Designing a nanobody against a colicin D immunity protein

An asparagine at the tip of a helix stands out at this site: the starting nanobody grips it with both CDR1 and CDR2, two of its three binding loops. It belongs to our target, a colicin D immunity protein domain-containing protein from Enterobacteriaceae, whose neighbouring helices offer hydrophobic patches edged with charged side chains. All structures and binding effects here are computed rather than measured, and they may be mistaken.

Target sequence: MNVDANTKMLLKLIEKFINGDISACELEKRYMITWRNLRDSDGYSKLSEAQQLFFDRIFTTLDAYCAESELSEASDLDDEGVFTEVVRLSNALKRNLY

Starting nanobody: EVQLLESGGGEVQPGGSLRLSCAASGFTFGSSLMSWYRQAPGKQREWVSYINSNGRTLYAESVKGRFTISRDNAKNTLYLQMSSLRAEDTAVYYCAKFSLSPGDDTDDFATLVWGQGTLVTVKP

Modelled complex:
Amino acid sequence: MNVDANTKMLLKLIEKFINGDISACELEKRYMITWRNLRDSDGYSKLSEAQQLFFDRIFTTLDAYCAESELSEASDLDDEGVFTEVVRLSNALKRNLY
Amino acid sequence: EVQLLESGGGEVQPGGSLRLSCAASGFTFGSSLMSWYRQAPGKQREWVSYINSNGRTLYAESVKGRFTISRDNAKNTLYLQMSSLRAEDTAVYYCAKFSLSPGDDTDDFATLVWGQGTLVTVKP
């Protein structure tokens, strides 16, 4: 089964972030663009329920991200919070696949 | 091809320490997210710790403060230093390479490769 190009890019961005190759800010910006592209294509409906949930939860995590502490609300995440949650979600996804 | 070989398991008394090692080959170890998982008898395999290419670490709450993950990129080796061991830490421990960007060899968007594991037994 061929994986949609936007899906591949989302996974690559998440992996680069977890590996420390890009910042939380870079992840947020590029993820949001690529997420919209996936939602505007046929690719989203081709994902399994577990895969859809994973990407949705990453989106929610990045939507809660606030790089500027003076503007943050109690529910916002800083860089450390984003890293922790992205790793947790990625780990939970692998467990569900086995 | 990716190969991971765990070692350093054994029997230990409660409160004891062990250091696990994982020899890695077949991929660019220094740029990879590495992790430890464990599986107690009759239970699902569970995540223990991650370390990224920059040395940033994350731990499961059950091991935080007792276990330390580290890597030696020059030796392509991942480590898990375990201290203050408890009976509930008894498990087969697995070294793992995690990837969310499947290579040419896989059709899945997430890939996890494990070694054969090394048994840690904490005597009651």

Numbering runs sequentially along each chain, without an antibody scheme. Target residues are marked as such, and all others belong to the binder. Each candidate makes its swaps on the running best, initially the starting nanobody.

In CDR3, Ser101 grazes target Glu15, Phe109 rests against target Leu11, Gln51, Phe55 and Leu93, and Ala110 meets target Lys94. What does p.Ser101Thr + p.Phe109Met + p.Ala110Pro do?

Result: Computed binding is about the same, and the start stays. Met109 keeps only target Leu11 and Gln51, but Thr101 and Pro110 also reach that leucine, so gains may offset losses.

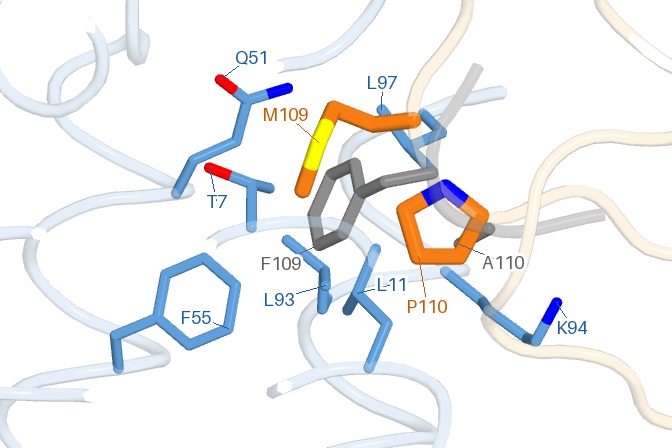
p.Phe109Met + p.Ala110Pro near target Leu11, Phe55 and Lys94, with old side chains gray, new ones orange and target residues blue. Each close-up shows one of several predicted models, with close polar atoms joined by dashes; the discussion ignores those that don't recur across predictions.

Asn54 in CDR2 hydrogen-bonds to the backbone of target Gly20. In CDR3, Phe98 touches target Ser90 and Lys94, and Pro102 touches target Leu11. How does p.Asn54Leu + p.Phe98His + p.Pro102Trp fare?

Result: It scores below the start. No reliable pose emerges, so the cause is uncertain, although leucine cannot make the side-chain hydrogen bonds that asparagine can.

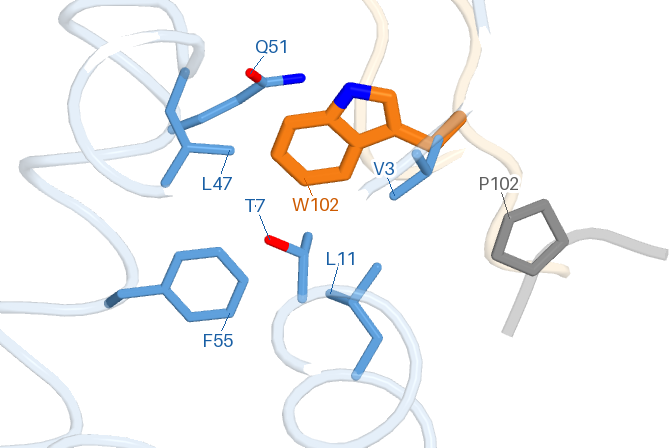
p.Pro102Trp, laid onto the earlier pose, near target Val3, Leu11 and Phe55.

Ser53 in CDR2 hydrogen-bonds to the backbone of target Asn19, while Phe98 lies against target Ser90 and Lys94 and Ser101 skims target Glu15. What would you expect of p.Ser53Thr + p.Phe98Leu + p.Ser101Arg?

Result: The combination is predicted to weaken binding and is dropped. Its placement is too uncertain for contacts to explain why.

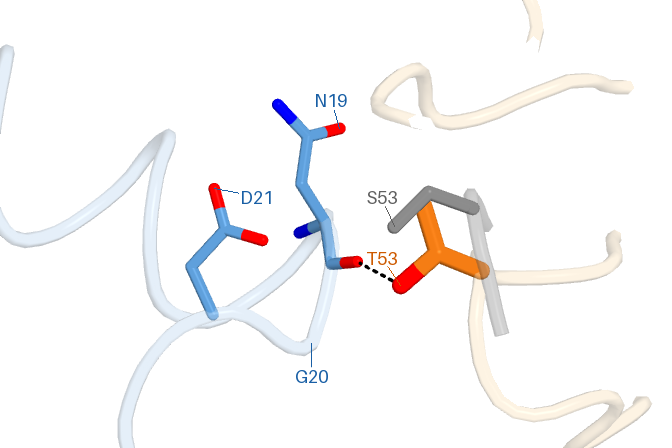
p.Ser53Thr beside target Asn19, Gly20 and Asp21.

Asn52 in CDR2 hydrogen-bonds to the backbone of target Ile18 and touches target Asn19. In CDR3, Asp107 has no steady partner and Thr111 brushes target Lys94. What about p.Asn52Glu + p.Asp107Thr + p.Thr111Ile?

Result: Computed binding goes down sharply, and we keep the start. There is no dependable pose. One possible cause is that glutamate, unlike asparagine, cannot donate a hydrogen bond to a backbone carbonyl.

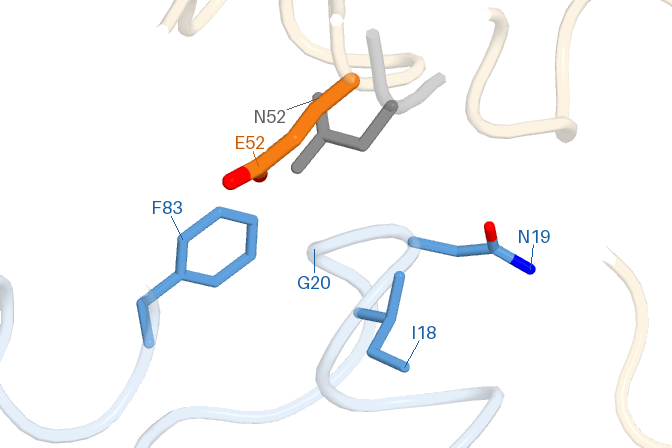
p.Asn52Glu near target Ile18, Asn19 and Phe83.

Ser101 only just reaches target Glu15, and at the end of CDR3 both Leu112 and, faintly, Thr111 touch target Lys94. Where does p.Ser101Arg + p.Thr111Phe + p.Leu112Ile land?

Result: It scores about level with the start, which stays. Arg101 grazes target Leu11, Phe111 meets target Arg95, and Ile112 keeps target Lys94. Extra packing against a flexible, charged side chain may be worth little.

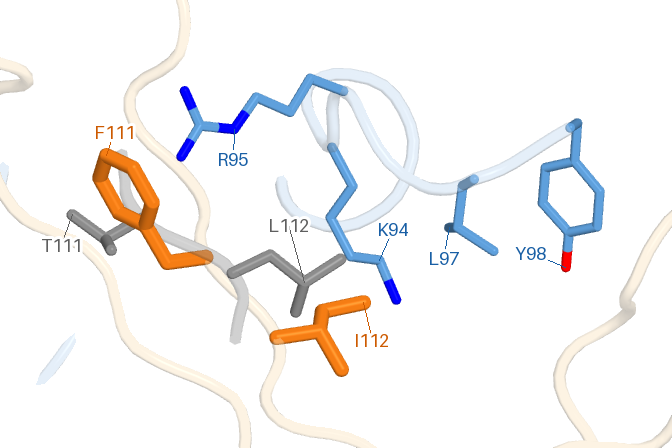
p.Thr111Phe + p.Leu112Ile near target Lys94, Arg95 and Tyr98.

Leu58 in CDR2 covers target Phe83, Thr84 and Val87, Phe98 contacts target Ser90 and Lys94, and Asp104 in CDR3 has no lasting contact. What follows from p.Leu58Ile + p.Phe98Leu + p.Asp104Asn?

Result: Computed binding goes up, and this becomes the running best. Ile58 covers the same patch, Leu98 lightly touches target Glu15, Ile18 and Ser90, and Asn104 grazes target Met1. Pro102 gains target Lys8, while Asn52 loses its hydrogen bond. These contacts do not clearly explain the gain.

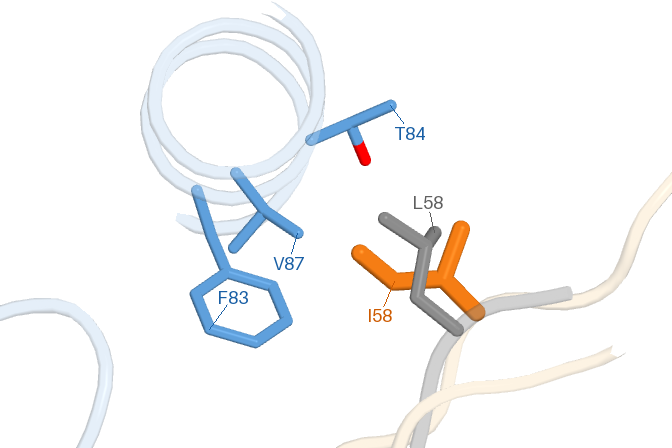
p.Leu58Ile against target Phe83, Thr84 and Val87.

Ser31 in CDR1 brushes target Asn19, and Thr106 in CDR3 hydrogen-bonds through its backbone to target Gln51. How does p.Ser31Gly + p.Thr106Val compare?

Result: Predicted binding hardly moves, so the swaps are left behind. Both contacts persist, plausibly because a backbone bond needs no particular side chain and the other touch is marginal.

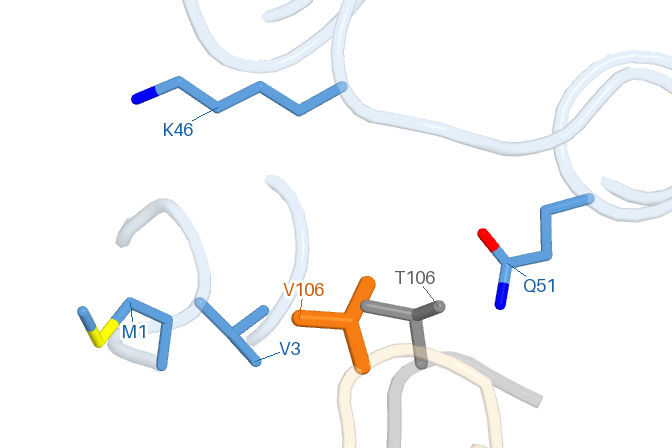
p.Thr106Val near target Val3, Lys46 and Gln51.

Ser53 bonds to the backbone of target Asn19, Asp108 in CDR3 has no regular partner, and Leu112 leans on target Lys94. What happens with p.Ser53Thr + p.Asp108Gly + p.Leu112Asp?

Result: This candidate is more likely to bind, by the model, and is carried forward. In a shifted pose, Thr53 both bonds to and presses against target Asn19, Gly108 skims target Gln51, and Asp112 forms a salt bridge with target Lys94. Ser35 and Tyr37 gain hydrogen bonds to target Asn91. Charge pairing and threonine's extra methyl group may both contribute.

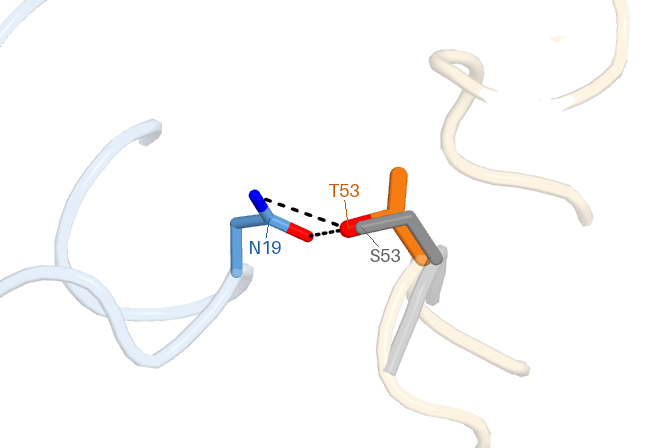
p.Ser53Thr at target Asn19, with the old binder laid onto the new pose.

Thr53 now holds target Asn19, while Leu98 and Asp112 both engage target Lys94. What if the starting residues return, with p.Thr53Ser + p.Leu98Phe + p.Asp112Leu?

Result: The candidate scores below the running best and is set aside. The pose moves, and Phe98 meets target Ile18 and Ser90. The salt bridge to target Lys94, the packing at position 53 and the newly gained bonds to target Asn91 disappear. Since Ile58 and Gly108 remain, something among the reverted positions seems to matter.

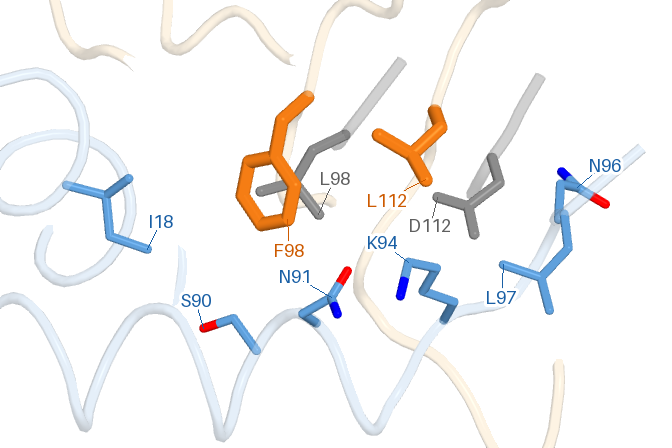
p.Leu98Phe + p.Asp112Leu near target Ile18, Ser90 and Lys94.

Leu33 in CDR1 touches target Ile18 and Asn19. Tyr50 in CDR2 lies against target Ile18 and Val87, bonding to that isoleucine's backbone, and Thr53 grips target Asn19. What does p.Leu33Val + p.Tyr50Phe + p.Thr53Ser bring?

Result: Computed binding goes down, leaving the running best in place. Val33 keeps the same partners. Phe50 adds target Phe83 but lacks the hydroxyl for a hydrogen bond, and Ser53 keeps its bonds but loses its packing. Either loss could contribute.

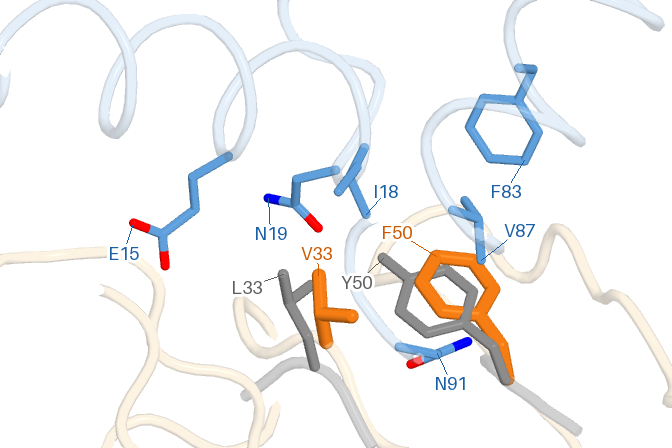
p.Leu33Val + p.Tyr50Phe near target Ile18, Asn19 and Val87.

Ser35 in CDR1 hydrogen-bonds to target Asn91, Tyr50 spans target Ile18 and Val87, and Pro102 touches target Val3 and Leu11. What is your guess for p.Ser35Arg + p.Tyr50Thr + p.Pro102Ala?

Result: It scores far below the running best. Arg35 bonds to target Ser90 and Asn91, but the pose shifts and Tyr37 loses its bonds to that asparagine. Thr50 gives up target Ile18, and Ala102 gives up target Leu11. The smaller side chains probably leave hydrophobic surface uncovered.

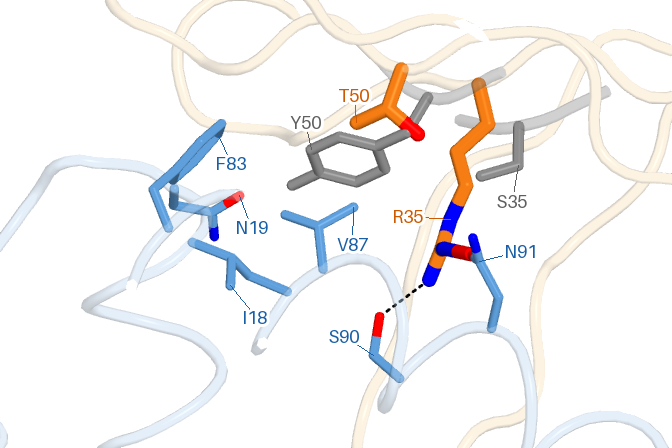
p.Ser35Arg + p.Tyr50Thr near target Ile18, Ser90 and Asn91.

Tyr50 bonds to target Ile18, Leu98 meets target Lys94, and Leu100 in CDR3 nestles among target Leu11, Ile14, Glu15 and Ser90. How will p.Tyr50Trp + p.Leu98Ser + p.Leu100Tyr do?

Result: These swaps are predicted to weaken binding greatly and are discarded. Trp50 keeps the packing without the bond, and Ser98 bonds to target Lys94. Tyr100 bonds to target Glu15 and Ser90 but leaves target Leu11 and Ile14, suggesting that a large ring fits poorly where leucine sits.

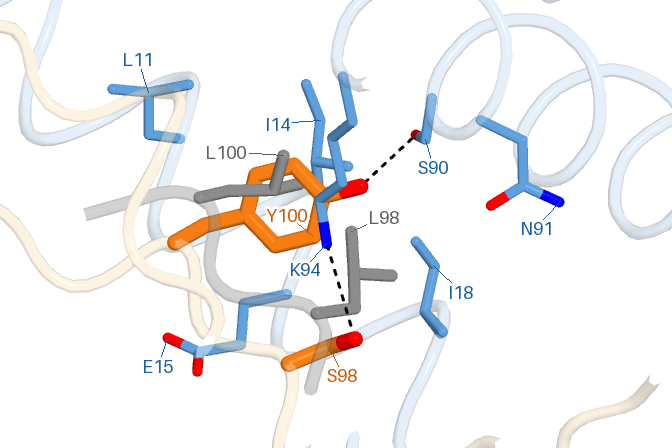
p.Leu98Ser + p.Leu100Tyr among target Leu11, Ile14, Ser90 and Lys94.

Take again Tyr50, on target Ile18 and Val87, and Leu100, beside target Leu11, Ile14 and Glu15. What comes of p.Tyr50Phe + p.Leu100Asp?

Result: By the model, this candidate is much less likely to bind, and it is not kept. No trustworthy pose is found. Aspartate would bring a negative charge next to hydrophobic residues and a glutamate, which may compound the loss of tyrosine's hydroxyl.

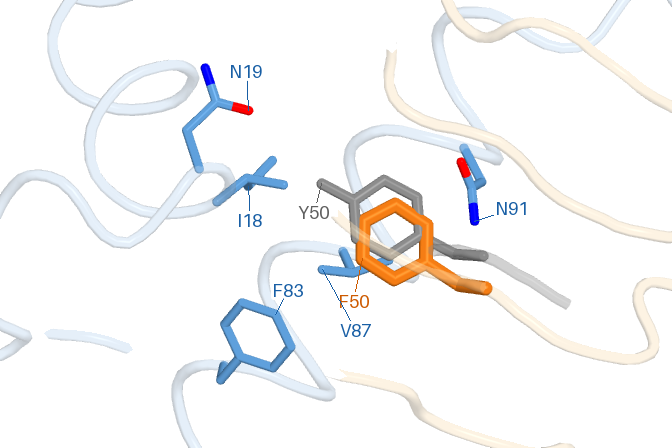
p.Tyr50Phe near target Ile18, Phe83 and Val87.

Ile58 covers target Phe83, Thr84 and Val87, Leu100 sits by target Leu11 and Ile14, and Phe109 contacts target Leu11, Gln51, Phe54, Phe55 and Leu93. Where does p.Ile58Pro + p.Leu100Trp + p.Phe109Val take us?

Result: Computed binding goes far down, and the running best stands. In an altered pose, Pro58 retains only target Phe83, Trp100 spreads out but misses target Ile14, and Val109 touches only target Leu97. Poorer fit across several hydrophobic patches is a likely cause.

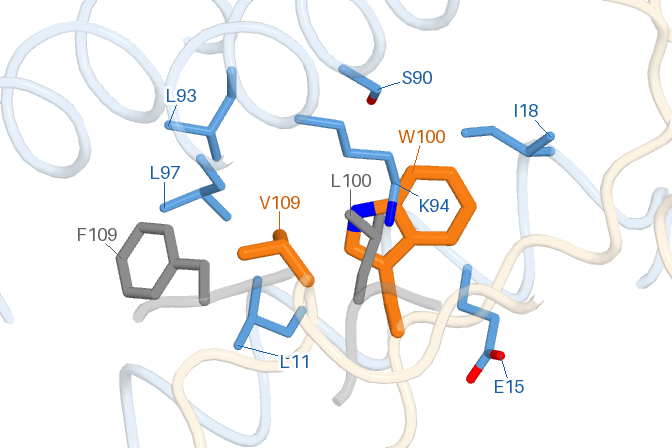
p.Leu100Trp + p.Phe109Val near target Leu11, Ile18 and Leu97.

Asp107 still lacks a steady contact, and Thr111 merely brushes target Lys94. What does the model make of p.Asp107Pro + p.Thr111Ser?

Result: The pair is predicted to strengthen binding and joins the running best. Pro107 settles against target Ala50, Leu93, Lys94 and Leu97, while Ser111 has no steady partner. The pose shifts, bringing framework Tyr37 and Arg45 onto target Leu93 and Gln44 onto target Arg95, though Leu98 and Asp112 stop packing against target Lys94. Proline's rigid, nonpolar ring plausibly helps, but neither swap is tested alone.

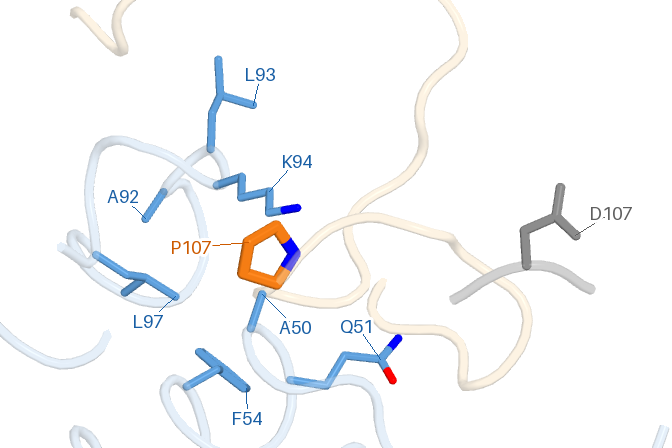
p.Asp107Pro among target Ala50, Leu93, Lys94 and Leu97, with the old binder laid onto the new pose.

Leu33 now touches target Glu15, Ile18 and Asn19, and Phe109 sits among target Leu11, Gln51, Phe54 and Phe55. What should we expect from p.Leu33Ile + p.Phe109Gly?

Result: The candidate scores far below the running best. The pose changes, Ile33 loses target Glu15, and Gly109 only grazes target Tyr98. Removing the ring probably leaves the target's aromatic patch unfilled, and glycine may also loosen the loop.

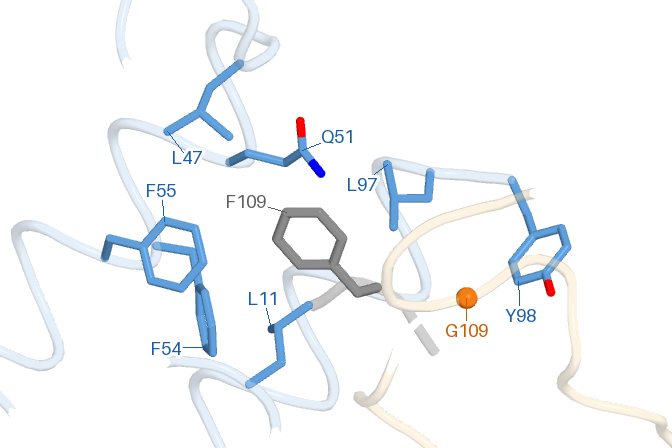
p.Phe109Gly near target Leu11, Phe54, Phe55 and Tyr98.

Ser35 bonds to target Asn91, Ile58 lies over target Phe83, Thr84 and Val87, and Pro102 meets target Val3 and Leu11. How about p.Ser35Phe + p.Ile58Val + p.Pro102Asn?

Result: Predicted binding falls steeply, so nothing is carried forward. Without a credible pose we can only infer why: phenylalanine replaces a small hydrogen-bonding group with bulk, and the other swaps reduce nonpolar surface.

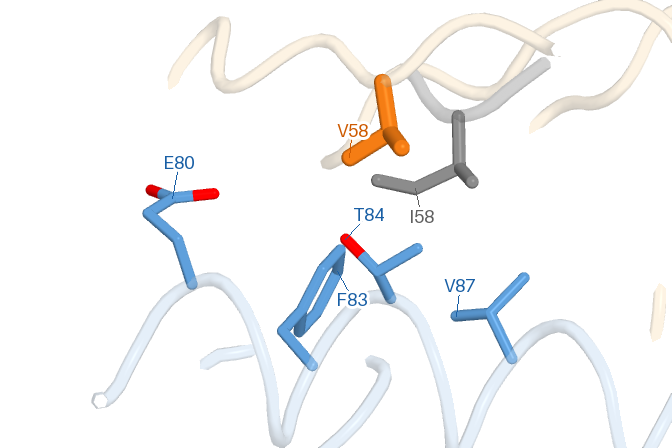
p.Ile58Val beside target Phe83, Thr84 and Val87.

Tyr50 bonds to target Ile18, Arg56 in CDR2 pairs with target Glu80 and rests on target Phe83, and Gly108 skims target Phe54, Leu89, Ser90 and Ala92. What is the effect of p.Tyr50Gln + p.Arg56Gly + p.Gly108Gln?

Result: The model finds it far less likely to bind, and the running best remains. Its pose is unresolved. Losing an aromatic ring and a salt bridge could be responsible, as could crowding at position 108.

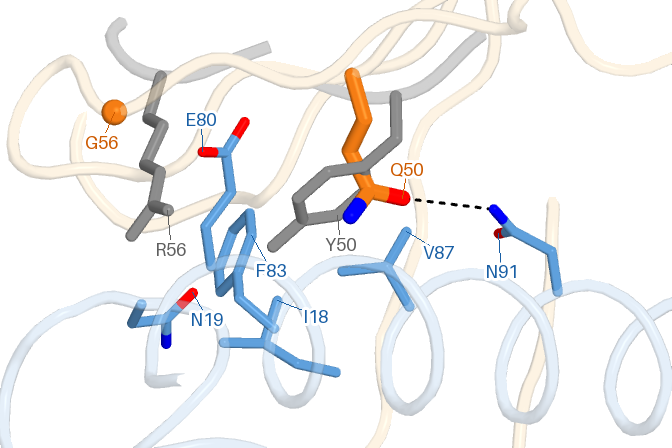
p.Tyr50Gln + p.Arg56Gly near target Ile18, Glu80 and Phe83.

With Ile58 on target Phe83, Thr84 and Val87, and Pro102 on target Val3 and Leu11, how does p.Ile58Gln + p.Pro102Leu turn out?

Result: Computed binding goes down heavily, and the swaps are dropped. Leu102 adds target Thr7, Gln51 and Phe55, but Gln58 keeps only target Thr84, and the shifted pose costs Ser35 and Tyr37 bonds to target Asn91. The added packing apparently cannot make up for these losses.

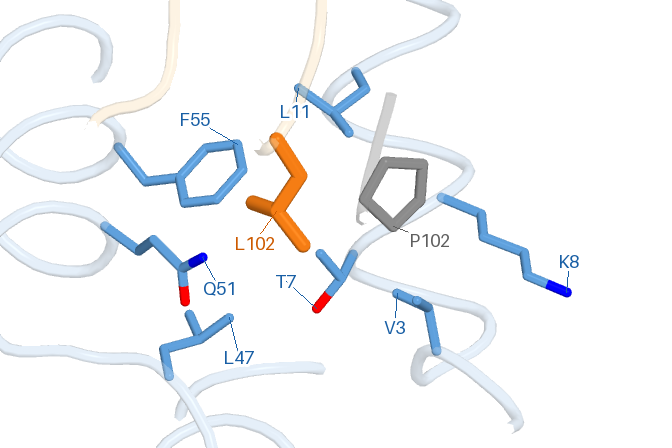
p.Pro102Leu among target Val3, Thr7, Leu11 and Phe55.

The best design overall carries p.Ser53Thr + p.Leu58Ile + p.Phe98Leu + p.Asp104Asn + p.Asp107Pro + p.Asp108Gly + p.Thr111Ser + p.Leu112Asp. It scores far above the start, and its interface is predicted with confidence.

Final sequence: EVQLLESGGGEVQPGGSLRLSCAASGFTFGSSLMSWYRQAPGKQREWVSYINTNGRTIYAESVKGRFTISRDNAKNTLYLQMSSLRAEDTAVYYCAKLSLSPGNDTPGFASDVWGQGTLVTVKP

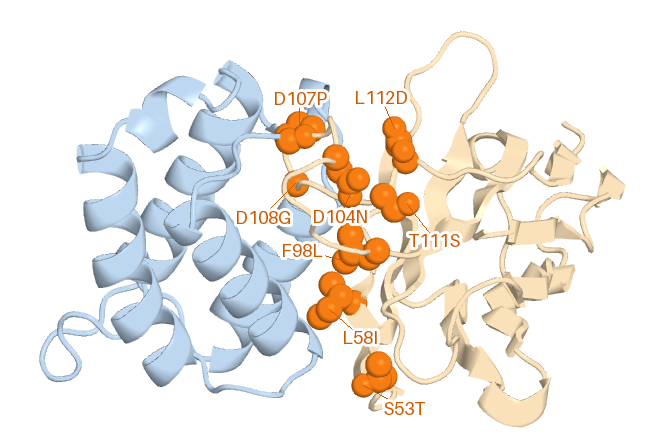
The final complex, with the target pale blue, the binder pale orange and side chains that differ from the start as orange spheres.

What, then, does this target want? Because the swaps come in groups, each preference is an inference. The predictions favor well-fitted hydrophobic side chains: Leu100 against target Leu11 and Ile14, Phe109 against target Phe54 and Phe55, and Ile58 across target Phe83 and Val87. They also favor compact prolines in CDR3, with Pro102 on target Val3 and Leu11 and Pro107 on target Leu93 and Leu97.

Around these patches, the predictions favor matched polar groups. Tyr50 and Asn52 bond to the backbone of target Ile18, Thr53 holds target Asn19, small Ser35 and framework Tyr37 bond to target Asn91, and Arg56 pairs with target Glu80. Asp112 arrives with a salt bridge, but that is not among the final design's main contacts.

Positions 31, 101, 106 and 111 appear tolerant, as does 109 toward methionine in one combination. The predictions disfavor combinations that put a ring or a negative charge at 100, a small residue at 109, proline or glutamine at 58, or bulk at 35, along with every tested combination that replaces Tyr50.